A nanobody against a DjlA N-terminal domain protein

The nanobody covers a mostly helical face of a co-chaperone DjlA N-terminal domain-containing protein from Winogradskyella. The surface is rich in lysines, with leucines and small or polar residues between them, and it includes a short stretch of loop. Every structure and binding outcome here is a computed prediction, and none has been measured in an assay.

Target sequence: MTVALLQHISYLFYAIAKADNTLSMDEYRSLTEILKRHWTSLDEEQIEVITTQFNALQKANRSPESCFDAFIAYVHQHPEEFTKALRTLLLRSANKIAYAFAKMSKNELHYIAKLSLEFKKINT

Starting nanobody: QVQLVESGGGLVQAGGSLRLSCAASGFTSSDYFSYWYRQAPGKEREWVAAIDSDGDFIEYADSVKGRFTISRDNAKNTVYLQMNSLKPEDTAVYYCYVIQRGDYWGQGTQVTVSA

Structure prediction before any mutation:
């Protein structure tokens, strides 16, 4: 995976994790656990690209909406990078983040539903 | 006007099964994301299962994985929750929650699992 793709995946995960405007150390630990458990094709350096970008977004206190919109814009510009396997993994990861921390709050569910609908626009 | 109607709740002994239905009306298409939630007495509402608009994405809470199955029939605009091997801990009001352009909750259906 390219660095650009990994960084934009960080925007999605941040938007889900920050959807209720709270982000705890437990949420950060769960992100690392999700990456190590389910993103088995990534090496340590690639995982670090995601976690470094996530931390930068949190430090800058970026809005979840702006980060989600940036991710969706990247999907529209690079639909060929979002294979069915990657789309499935992204939806599952977003769901696990939302489940672990915010009891699947309204804002997180909204992002997951929009993500699903945008991915269905991709042919294949 | 969008409406969600849950049905299929009731009283069952531990180890038994129930099938919940969430019938949706007022949507212009079946392109909606569906969730089951539950709320036990004195507890906050918790997520149980999720299914996307065509059933390609399905996920479960860890506490029900292997025992519950979510499904949908888009010709009937209905989402189902098959609950097997029920435990007293599964006692709750079960809610259908649907997202499309807006978000919508059903009224809930009571599930009671006796020892």
């Amino acid at each position: 995976m390219t660095v650009a793709l990994l960084q934009h995946i960080s925007y999605l995960f941040y938007a889900i994790a920050k959807a209720d405007n709270t982000l705890s150390m437990d949420e950060y630990r769960s992100l690392t656990e999700i990456l190590k458990r389910h993103w088995t094709s990534l090496d340590e350096e690639q995982i670090e690209v995601i976690t470094t970008q996530f931390n930068a977004l949190q430090k800058a206190n970026r809005s979840p909406e702006s980060c989600f919109d940036a991710f969706i814009a990247y999907v529209h510009q690079h639909p060929e990078e979002f294979t069915k396997a990657l789309r499935t993994l992204l939806l599952r990861s977003a769901n696990k983040i939302a489940y672990a921390f915010a009891k699947m709050s309204k804002n997180e569910l909204h992002y997951i539903a929009k993500l699903s609908l945008e991915f269905k626009k991709i042919n294949t | 006007q969008v409406q969600l109607v849950e049905s299929g709740g009731g009283l069952v002994q531990a180890g038994g099964s129930l099938r919940l239905s969430c019938a949706a009306s007022g949507f212009t298409s079946s392109d909606y994301f569906s969730y089951w939630y539950r709320q036990a007495p004195g507890k906050e509402r918790e997520w149980v299962a999720a299914i996307d608009s065509d059933g390609d994405f399905i996920e479960y809470a860890d506490s029900v994985k292997g025992r519950f199955t979510i499904s949908r029939d888009n010709a009937k605009n209905t989402v189902y929750l098959q609950m097997n091997s029920l435990k007293p801990e599964d006692t709750a009001v079960y809610y259908c929650y649907v997202i499309q352009r807006g978000d919508y909750w059903g009224q809930g259906t009571q599930v009671t699992v006796s020892a």

Numbering runs sequentially along each chain rather than following an antibody scheme. All edits are in the binder, and each round is compared with the parent sequence, the best design up to that point.

Round 1. Ala50→Leu and Phe57→Ile are made together in CDR2. Ala50 has no steady contact, while Phe57 lies against the target's Leu91 and Asn95. The modeled complex suggests that the pair tightens binding, and both edits are carried forward. Leu50 reaches target Asn95, to which binder Tyr35 now hydrogen-bonds, and Ile57 settles against target Thr88, Leu91 and Arg92. Binder Asp52 loses its salt bridge to target Lys120. The aliphatic side chains probably fit this helix better, though this round cannot divide the credit.

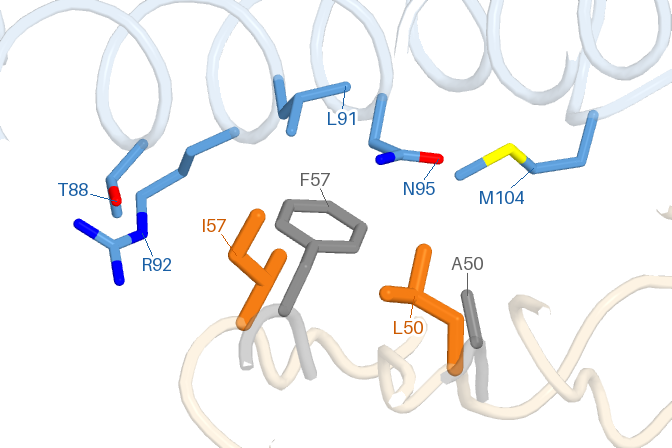
Ala50→Leu and Phe57→Ile, with old side chains in gray, new ones in orange, and target Thr88, Leu91, Arg92, Asn95 and Met104 in blue. The close-ups each come from a single predicted structure, whose polar contacts are dashed; the text follows the consensus of the predictions, so the two can differ.

Round 2. Arg101→Gly removes a CDR3 side chain that rests on the target's Leu117. The predicted association is on par with that of the parent sequence, which stays. Gly101 makes no steady contact, while binder Asp103 gains a hydrogen bond to target His110. Either the arginine contributes little or small adjustments elsewhere cover its loss.

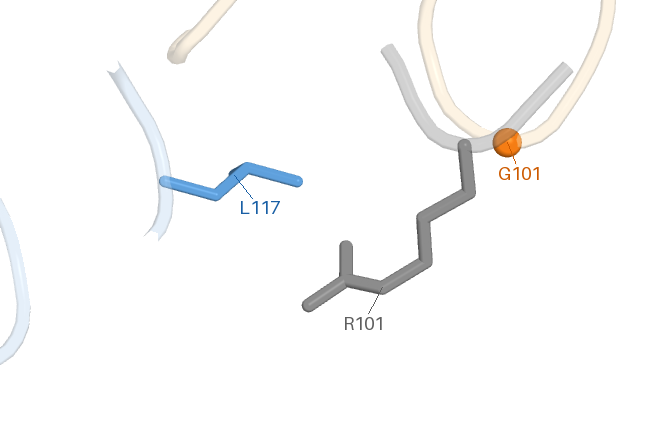
Arg101→Gly beside target Leu117.

Round 3. Tyr35→Phe takes the hydroxyl from a CDR1 residue that hydrogen-bonds to the target's Asn95 and touches its Leu109. The predicted outcome for binding is a steep decline, and the edit is dropped. The binder can no longer be placed with confidence, so there are no new contacts to read. Since only the hydroxyl differs, this position seems to need a polar tip on its ring.

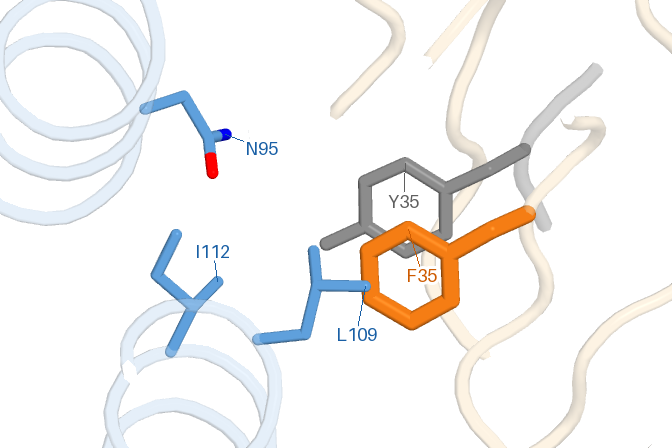
Tyr35→Phe with target Asn95, Leu109 and Ile112.

Round 4. Phe33→Gln replaces a CDR1 ring that lies against the target's Ile112 and Ser116. The binder's modeled grip is tightened, and Gln33 joins the parent sequence. It hydrogen-bonds to target Ser116 and touches Ala113, while binder Leu50 reaches target Met104. An amide plausibly suits the serine hydroxyl better than a phenyl ring does. The hydrogen bond from binder Tyr35 to target Asn95 disappears, so that bond alone may not explain round 3.

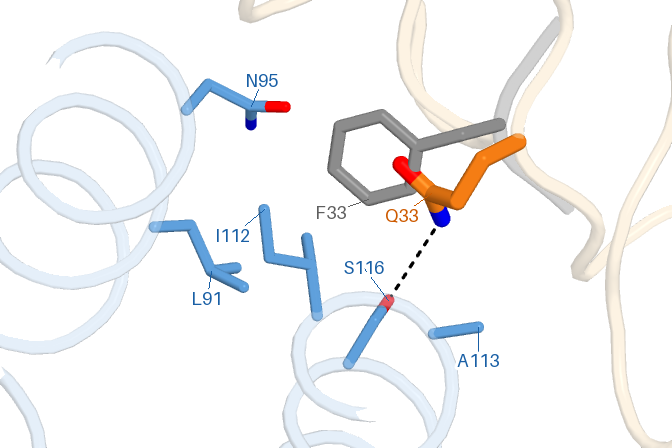
Phe33→Gln with target Ile112, Ala113 and Ser116.

Round 5. Asp103→Pro changes a CDR3 residue that forms a salt bridge with the target's Lys106 and leans on its His110. When this is modeled, the complex is strongly destabilized, and Asp103 stays. The proline makes no steady contact. Losing the charge pair is a likely cause, but proline also constrains the backbone, and the two effects cannot be separated here.

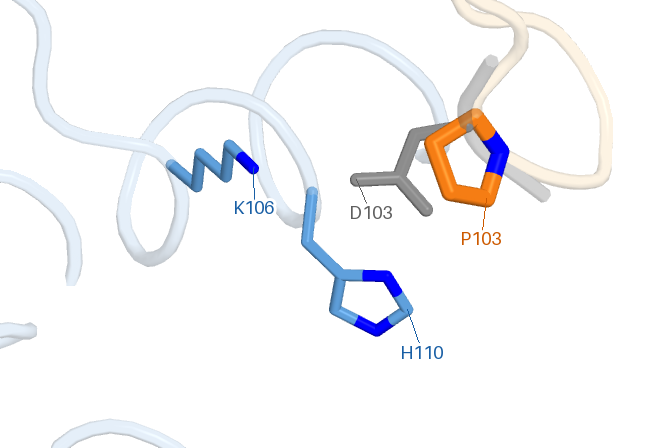
Asp103→Pro with target Lys106 and His110.

Round 6. Asp31→Thr in CDR1 is combined with Gln100→Met in CDR3. Asp31 lies against the target's Lys120 and forms a salt bridge with it, and Gln100 touches the target's Leu117. With these edits, the binder is predicted to rank far below the parent sequence, and neither is kept. Thr31 only grazes target Leu117, and Met100 finds no steady partner. Binder Gln33 and Arg101 also lose their contacts, so this end of the interface appears to loosen, through either edit or both.

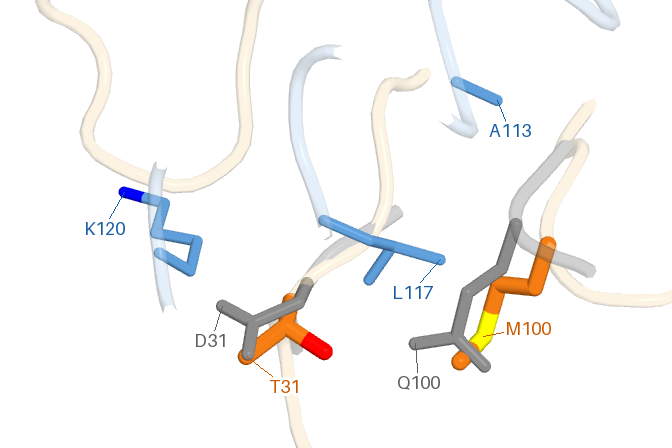
Asp31→Thr and Gln100→Met with target Ala113, Leu117 and Lys120.

Round 7. Asp31→Thr is now made alone, again changing the residue paired with the target's Lys120. The modeled complex suggests that it loosens binding, though less than the double edit, and Asp31 stays. Thr31 still touches the lysine but cannot form a salt bridge, which points to the charge as the useful feature. The milder loss implies that Met100 added to the damage in round 6.

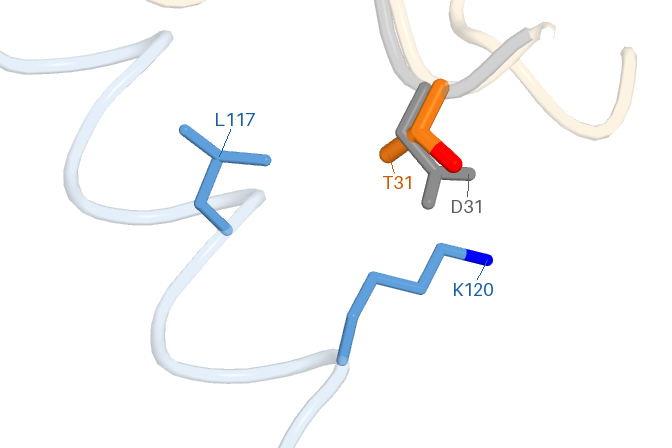
Asp31→Thr with target Leu117 and Lys120.

Round 8. Gln100→Val alters the other position of that pair, where glutamine rests on the target's Leu117. The predicted association is disfavored relative to the parent sequence, which is retained. Val100 has no steady contact, and as in round 6, binder Gln33 loses target Ala113 and Ser116 while binder Arg101 leaves Leu117. Neither hydrophobic replacement engages the leucine, so glutamine may help by holding CDR3 in position.

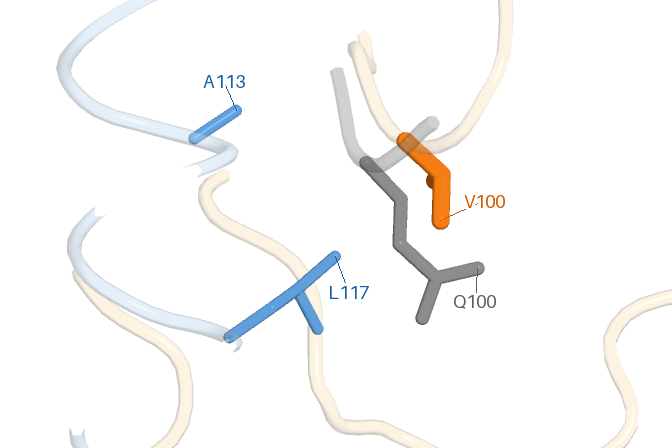
Gln100→Val with target Ala113 and Leu117.

Round 9. Asp56→Glu lengthens a CDR2 side chain that forms a salt bridge with the target's Lys84. The predicted outcome for binding is essentially no change, so Asp56 remains. Glu56 makes the same salt bridge. A flexible lysine at the edge of the site can presumably meet either acid.

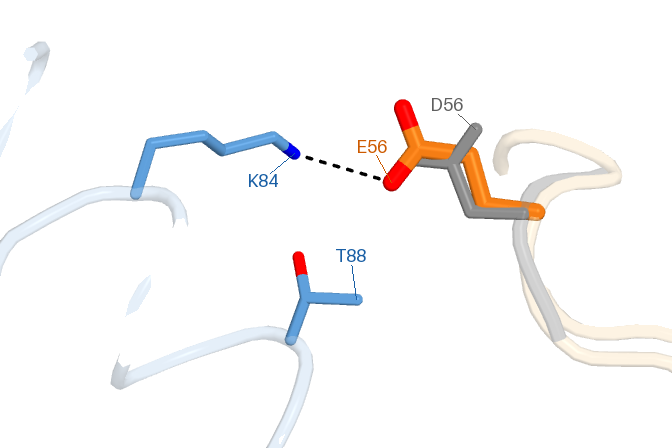
Asp56→Glu with target Lys84 and Thr88.

Round 10. Tyr97→Trp enlarges the ring at the base of CDR3, which sits against the target's Leu109. The computed grip is greatly loosened, and the edit is discarded. Trp97 keeps the leucine contact and adds one with target Lys106, so the contacts do not explain the loss. The larger ring may fit poorly, or the tyrosine hydroxyl may matter.

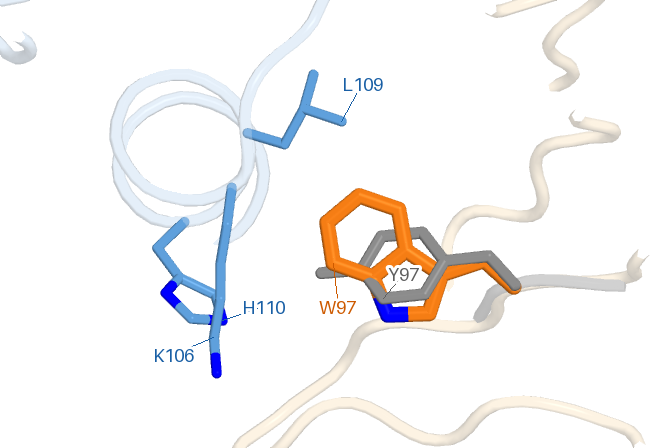
Tyr97→Trp with target Lys106, Leu109 and His110.

Round 11. Ile57→Gly strips away the CDR2 side chain lying against the target's Leu91 and Arg92. In the model, the complex is strongly destabilized, and Ile57 stays. Glycine makes no steady contact. It probably leaves the leucine and the aliphatic stem of the arginine uncovered, and may also make the loop more mobile.

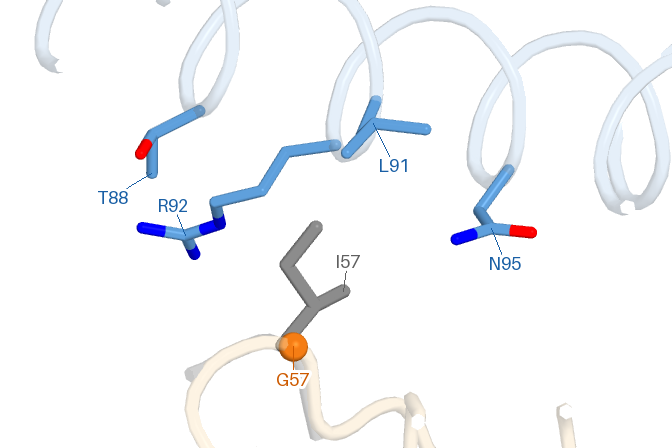
Ile57→Gly with target Thr88, Leu91, Arg92 and Asn95.

Round 12. Ile57→Phe restores the starting residue where isoleucine meets the target's Leu91 and Arg92. This binder is predicted to rank far below the parent sequence and is set aside. Phe57 touches the same residues, but contacts shift elsewhere: binder Asp52 replaces Asp31 in pairing with target Lys120, binder Glu59 pairs with target Arg92, and binder Leu50 leaves target Met104. The ring seems to seat the binder differently. Isoleucine is thus favored in this background, while the separate worth of Leu50 remains unknown.

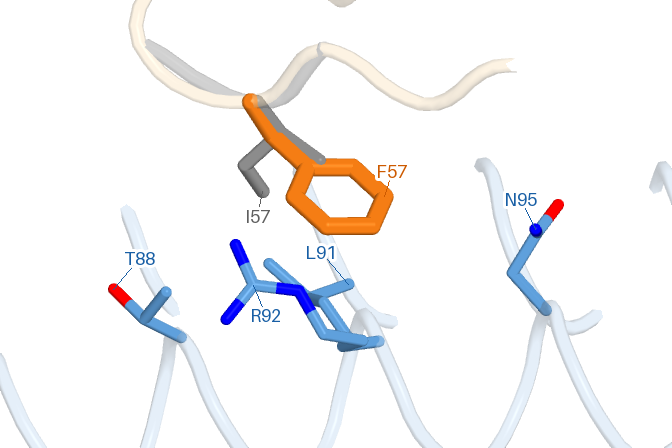
Ile57→Phe near target Leu91 and Arg92, with the old binder laid onto the new pose.

Round 13. Glu59→Gln neutralizes a CDR2 residue that forms a salt bridge with the target's Lys96. The modeled complex suggests that this tightens binding, and Gln59 enters the parent sequence. It gives up the salt bridge and rests against target Asn95, while binder Gln33 and Leu50 lose touch with target Ala113 and Met104, respectively. The contacts offer no clear reason for the gain. Possibly an amide costs less to shield from water here than a carboxylate does.

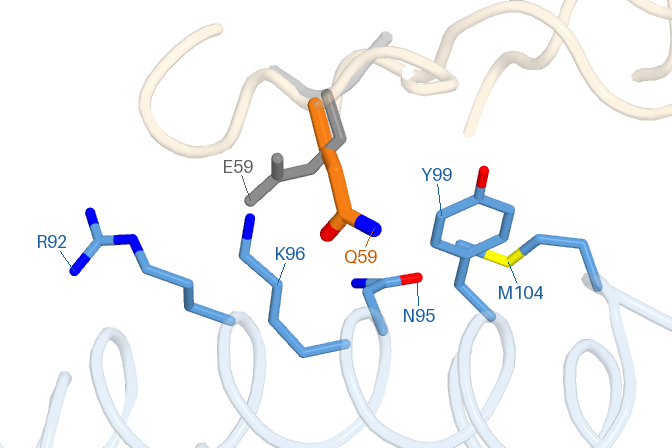
Glu59→Gln with target Arg92, Asn95 and Lys96.

Round 14. Ile99→Asn puts a polar group in CDR3 where isoleucine spans the target's Leu109, His110 and Ala113. The predicted association is strongly disfavored relative to the parent sequence, so Ile99 stays. Asn99 retains only the alanine contact. Binder Gln100 and Asp103 lose target Leu117 and His110, respectively, and binder Gln33 switches its hydrogen bond from target Ser116 to Asn95. The isoleucine likely acts as a nonpolar anchor that also positions its neighbors.

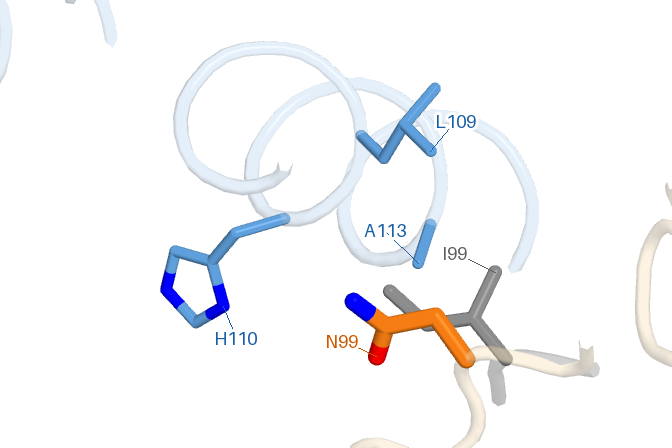
Ile99→Asn with target Leu109, His110 and Ala113.

Round 15. Asp56→Glu is tried in the parent sequence that now carries Gln59, where Asp56 only brushes the target's Lys84 and Arg92. Predicted binding again shows no real change, and the edit is not adopted. Glu56 forms a salt bridge with target Lys84, and binder Trp105 gains contact with target Lys106. This peripheral charge pair appears to add little, perhaps because water competes for it.

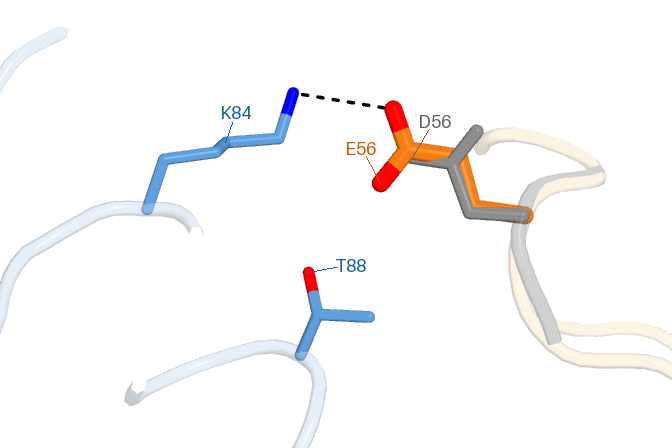
Asp56→Glu in the Gln59 background, with target Lys84 and Thr88.

Round 16. Gln59→Tyr places a ring where glutamine touches the target's Asn95. The modeled grip is loosened, and Gln59 is kept. Tyr59 contacts both target Asn95 and Lys96, and binder Gln33 and Leu50 regain the contacts lost in round 13, but binder Ser53 loses a hydrogen bond to target Lys120. Removing the charge is apparently not enough at this position, and the size or polarity of the amide may matter too.

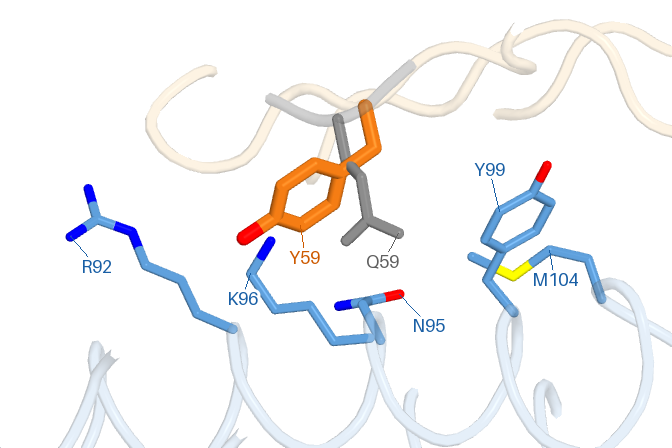
Gln59→Tyr with target Asn95, Lys96 and Tyr99.

Round 17. Tyr97→Gln removes the CDR3 ring that sits against the target's Leu109. When this is modeled, the complex is strongly destabilized, and Tyr97 stays. Gln97 hardly reaches the leucine, and binder Gln33, Gln100 and Asp103 lose contacts with target Ser116, Leu117 and His110, respectively. Taken with the tryptophan result, this suggests a site that closely matches the size and shape of tyrosine.

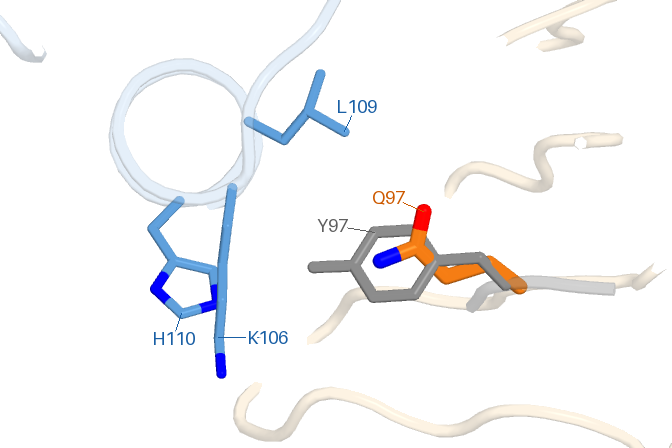
Tyr97→Gln with target Lys106, Leu109 and His110.

The best design overall is the one from round 13, carrying Phe33→Gln, Ala50→Leu, Phe57→Ile and Glu59→Gln. It is predicted to bind far better than the starting nanobody, with moderate confidence in the modeled interface.

Final nanobody: QVQLVESGGGLVQAGGSLRLSCAASGFTSSDYQSYWYRQAPGKEREWVALIDSDGDIIQYADSVKGRFTISRDNAKNTVYLQMNSLKPEDTAVYYCYVIQRGDYWGQGTQVTVSA

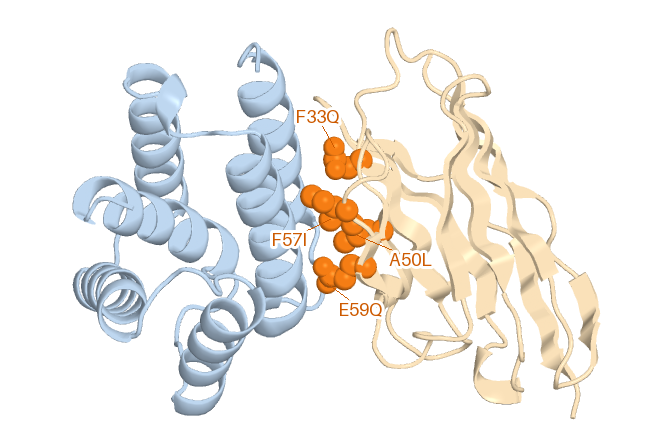
The whole final complex, with the target in pale blue, the binder in pale orange, and side chains that differ from the start as orange spheres.

For this target, the predictions favor closely fitted cover for the helical leucines. Binder Tyr35, Tyr97 and Ile99 gather around target Leu109, and binder Ile57 covers target Leu91 and Arg92. Uncharged amides are favored at binder position 33 facing target Ser116, at 59 beside Asn95, and at 100 near Leu117. Aspartates are favored at binder position 31 for target Lys120 and at 103 for Lys106. Binder Leu50 touches target Asn95, Tyr37 and Trp47 hold the target around Met104, and Ser53 and Asp54 also engage Lys120, but none of these was tested alone.

The predictions argue against removing the hydroxyl at binder position 35, trading tyrosine at 97 for tryptophan or glutamine, shrinking 57 or making it aromatic, and putting a polar residue at 99, a hydrophobic one at 100 or proline at 103. Position 56 accepts either acid, and 101 tolerates glycine. Although the surface is basic, not every salt bridge or added contact improves predicted binding: at binder position 59, glutamine is favored over both the charged glutamate and the bulkier tyrosine.